Scientist: The target is glycine cleavage system H protein, and the binder is a nanobody.

Target sequence: MALIKYTEDHEYISVEDGVGTIGITDYAQGKLGDVTFVELPKIGEKVKQGQPIAVVESVKAASDIYSPVSGEVVEINEILNDKPELINQEPEAGAWIYKLTLSDVAELDKLMDQDAYLAYASAEG

Starting nanobody: QVQLVESGGGLVQAGGSLRLSCAASESISSFTVMGWFRQAPGPEREFVATILMRDGSTYYRNSVKGRFTISRDNAKNTVYLQMNNMKPEDTAVYYCAAINISRSDPRLLDIYWGQGTQVTVSS

Where does the nanobody sit?

Colleague: Mainly on the target's helical C-terminal stretch, which offers acidic D113 and D115, small A116, A119 and A123, and larger M112, L118 and Y120. Numbering runs sequentially along each chain, not by an antibody scheme. All structures and binding effects here are computed rather than measured.

Scientist: If we swap in T32V, in CDR1, does the binder hold onto the target any differently?

Colleague: Yes, it is predicted to lose much of its hold. T32 rests against target D115, and with valine no reliable bound arrangement emerges. The two are similar in size, so threonine's hydroxyl may matter. The starting design remains our reference, the best so far.

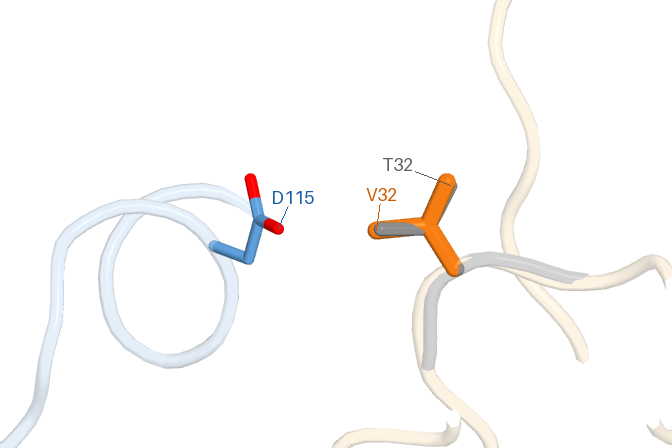
T32V overlaid on the earlier pose near target D115, with the old side chain gray, the new one orange and the target blue. The close-ups each come from a single predicted structure, whose polar contacts are dashed; the description keeps to bonds found in a majority of the models.

Scientist: How do you rate I99F, in CDR3, for affinity?

Colleague: Positive, the prediction says. I99 touches target A119, while phenylalanine spans both A119 and A123, taking over the latter from binder I111. Those alanines probably leave a shallow surface that suits a flat ring. I99F joins the reference.

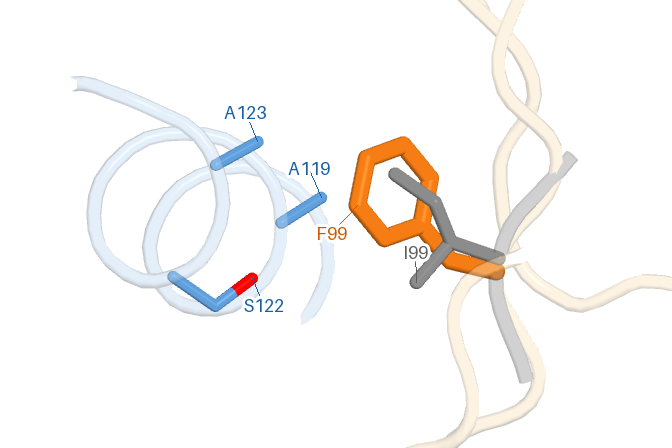
I99F with target A119, S122 and A123.

Scientist: With F99 in place, where does T32V stand?

Colleague: Far behind the reference in predicted binding. Valine still meets target D115, but binder I101 loses contact with target D115 and L118, and binder R103 loses its salt bridge to D115. Threonine may help position neighboring CDR3, and it stays.

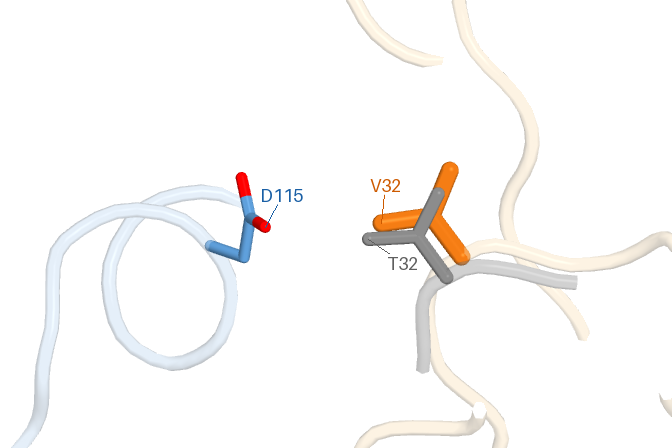
T32V with target D115.

Scientist: Tell me what L109F, in CDR3, does to affinity.

Colleague: It lowers the computed affinity. Leucine lies against target L118 and S122, whereas phenylalanine keeps only S122. The ring may be too bulky to settle beside this part of the helix. The reference is unchanged.

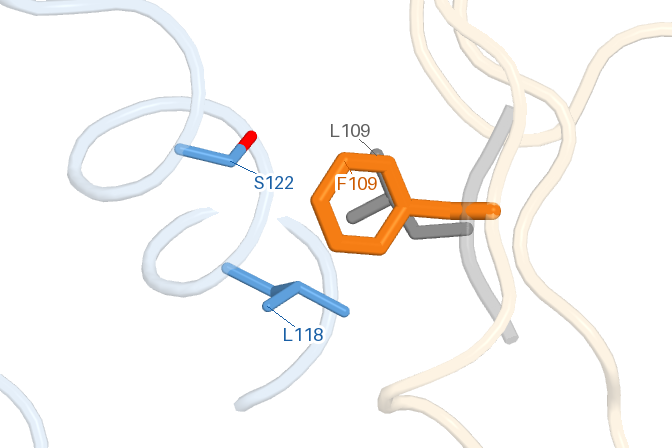
L109F with target L118 and S122.

Scientist: Does Y59I, in CDR2, compromise binding?

Colleague: Yes, severely, as modelled. Y59 lies across target L111, M112 and A116, and the isoleucine variant cannot be placed with confidence. A short, branched side chain probably cannot cover the same surface, so we keep tyrosine.

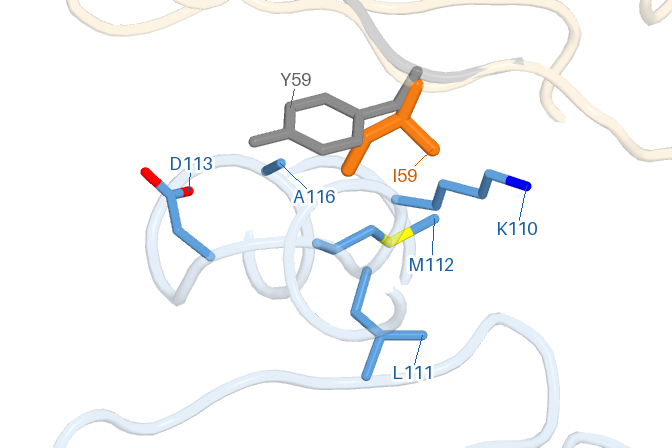
Y59I overlaid on the earlier pose, with target K110 through D113 and A116.

Scientist: Can I order R54Y, also in CDR2, without worrying about losing binding?

Colleague: Yes, binding is expected to hold roughly steady. Arginine's salt bridges to target D113 and D115 give way to a tyrosine hydrogen bond with D113. That suggests a neutral polar contact can stand in for the charge here. With no clear gain, R54 stays.

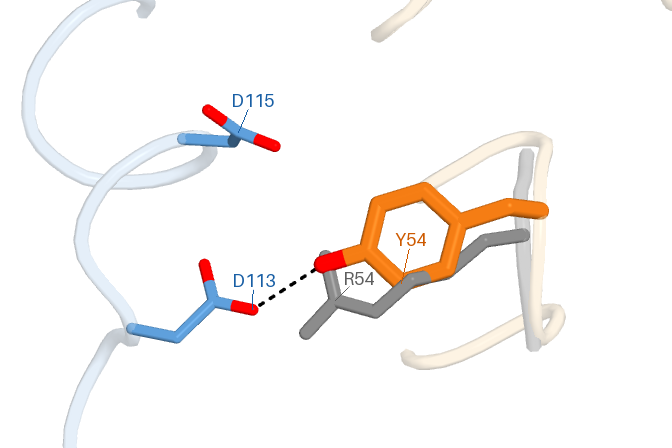
R54Y with target D113 and D115.

Scientist: Does the binder hold on any differently with Y59K?

Colleague: Yes, its predicted hold is far weaker, and no dependable pose emerges. Lysine's flexible, charged chain seems a poor replacement for a ring against target L111, M112 and A116, even with acidic D113 nearby. The substitution is dropped.

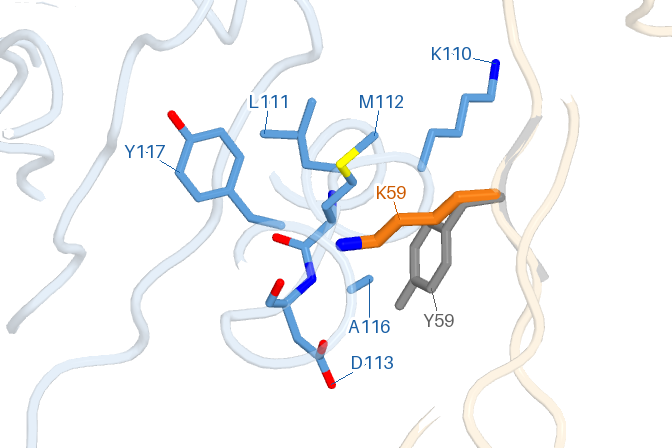
Y59K overlaid on the earlier pose, with target residues including L111, M112, D113 and A116.

Scientist: Rate Y59R as positive, negative or null for affinity.

Colleague: Strongly negative, by prediction. Arginine has a flat end group, yet this variant also lacks a convincing placement. It apparently cannot reproduce tyrosine's fit against target L111, M112 and A116, so Y59 remains.

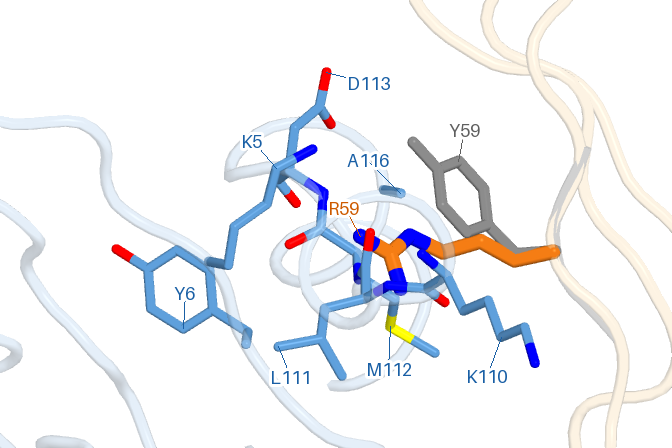
Y59R overlaid on the earlier pose, with target residues including K5, L111, M112 and A116.

Scientist: Where does L109V stand relative to the reference?

Colleague: Ahead in predicted binding. Valine keeps target S122 and gives up L118, while binder F47, in the framework, picks up target E8. Phenylalanine also gives up L118, so that loss alone cannot explain both results. A compact side chain may simply let the binder seat better. L109V is carried forward.

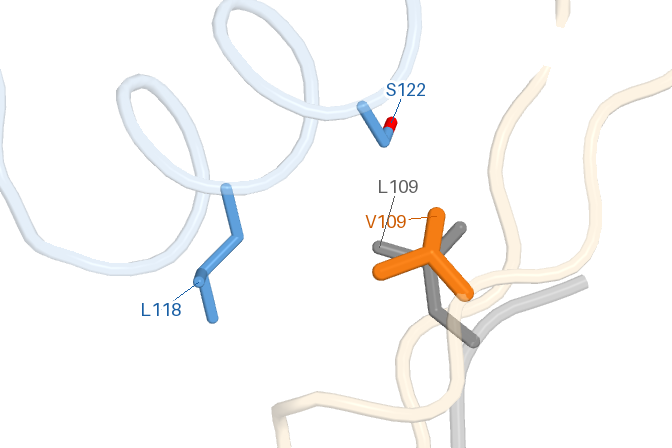
L109V with target L118 and S122.

Scientist: What does L52V, in CDR2, do to affinity?

Colleague: It raises the modelled affinity. Valine touches target A116 just as leucine does, and binder Y59 now reaches target D113. Trimming the side chain plausibly lets CDR2 settle closer. The reference takes on L52V.

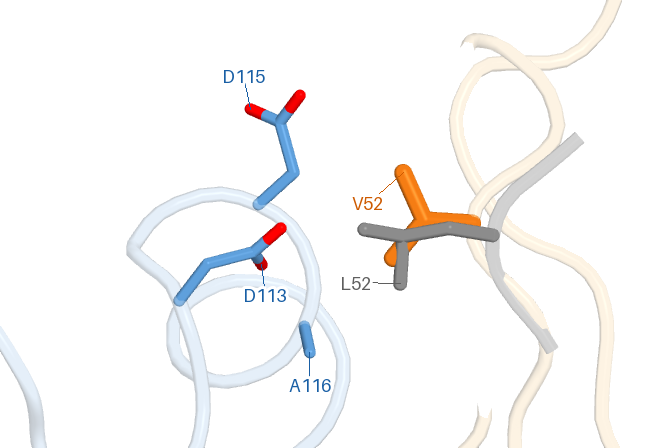
L52V with target D113, D115 and A116.

Scientist: Does Y59W compromise binding relative to that reference?

Colleague: Yes, predicted binding falls. Tryptophan keeps target L111, M112 and A116 and adds K110, but it loses tyrosine's contact with D113, including a hydrogen bond to that residue's backbone. Binder F47 also parts from target M112. A larger ring seems to replace only some of what tyrosine does, so Y59 stays.

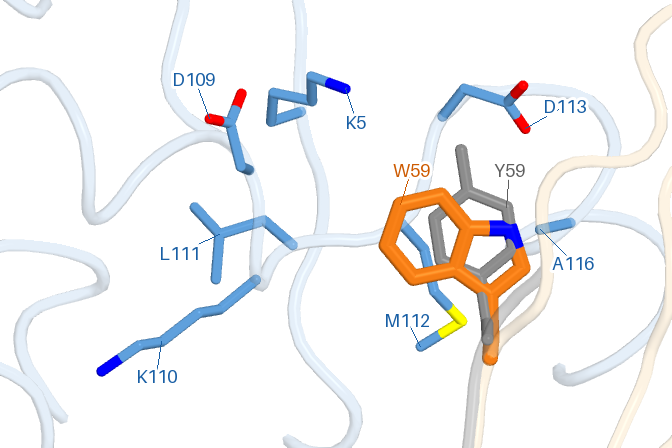
Y59W with target residues including K110 through D113 and A116.

Scientist: Can I order V33Y, in CDR1, and expect to keep binding?

Colleague: No, binding is predicted to drop sharply. V33 nestles against target D115 and A119, while the tyrosine variant has no trustworthy pose. There is probably too little room for a ring so close to the helix. We keep valine.

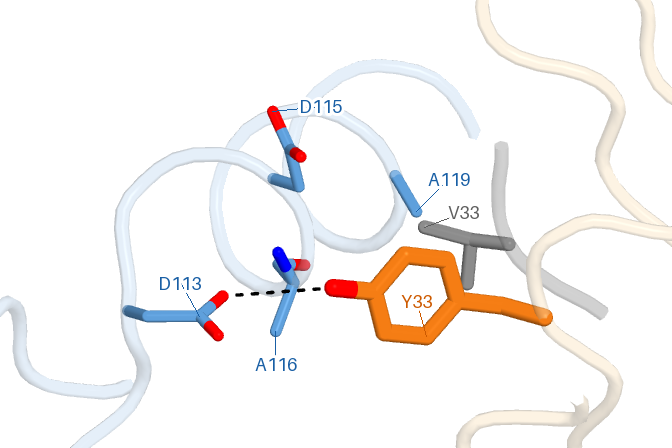
V33Y overlaid on the earlier pose, with target D113, D115, A116 and A119.

Scientist: If this round swaps in T32L, does the hold change?

Colleague: Yes, the computed hold is much weaker. Leucine still touches target D115, and binder V109 gains target L118, but binder I101 loses both D115 and L118. This echoes valine at the same position, suggesting that a purely hydrophobic replacement disturbs CDR3 packing. T32 is retained.

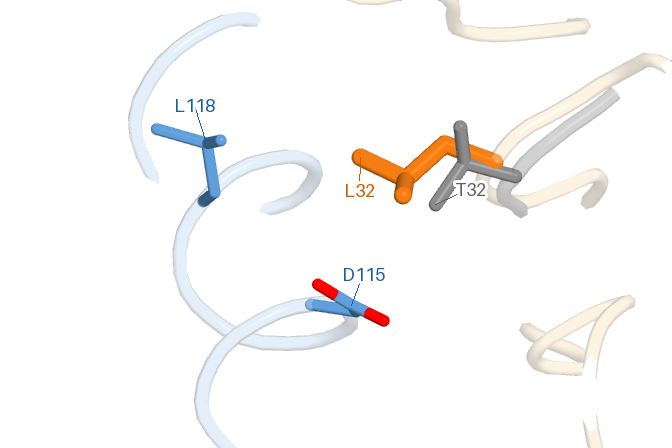
T32L with target D115 and L118.

Scientist: How would you rate T50P, in CDR2, for affinity?

Colleague: Negative, as predicted here. Either residue only grazes target A116, so the direct contact does not explain it. Binder F47 loses target M112, perhaps because proline constrains the nearby backbone. The reference keeps T50.

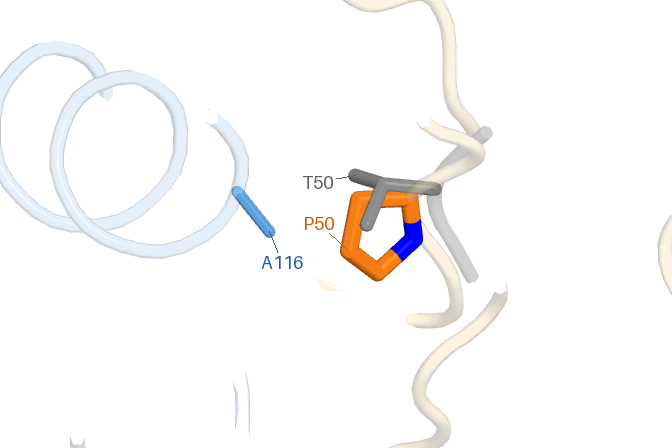
T50P with target A116.

Scientist: Where does F99H, in CDR3, stand against the reference?

Colleague: Far behind in modelled binding. Histidine keeps target A119 but no longer reaches A123, which binder I111 touches again. A smaller, more polar ring probably suits these alanine methyl groups poorly. F99 stays.

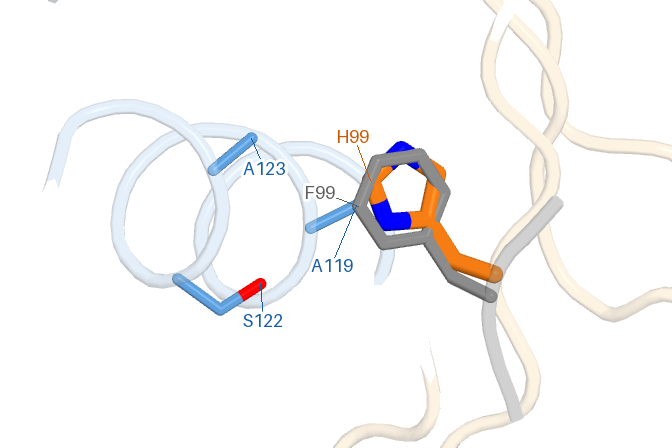
F99H with target A119, S122 and A123.

Scientist: Which design comes out best overall?

Colleague: The one carrying L52V/I99F/L109V. It is predicted to bind far better than the start, and its interface is modelled with confidence.

Final nanobody: QVQLVESGGGLVQAGGSLRLSCAASESISSFTVMGWFRQAPGPEREFVATIVMRDGSTYYRNSVKGRFTISRDNAKNTVYLQMNNMKPEDTAVYYCAAFNISRSDPRLVDIYWGQGTQVTVSS

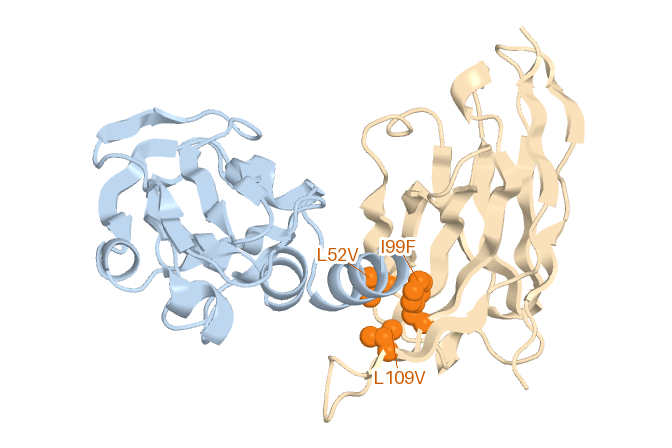
The whole final complex, with the target pale blue, the binder pale orange and the L52V/I99F/L109V side chains as orange spheres.

Scientist: So what does this target want from a binder?

Colleague: The predictions favor well-placed aromatic rings with compact residues around them. Binder F99 covers target A119 and A123, while binder Y59 lies over target L111, M112 and A116 and hydrogen-bonds to the D113 backbone. Valine is favored at binder positions 33, 52 and 109, along the helix, and threonine at 32, beside target D115. Binder position 54 accepts arginine or tyrosine facing the acidic patch. Binder F37, F47, I101, I111 and W113 complete the packing, though no round tests them.

On the binder, the predictions argue against hydrophobic replacements at 32, bulky rings at 33 or 109, proline at 50 and histidine at 99. They also disfavor exchanging Y59 for an aliphatic, positively charged or larger aromatic side chain.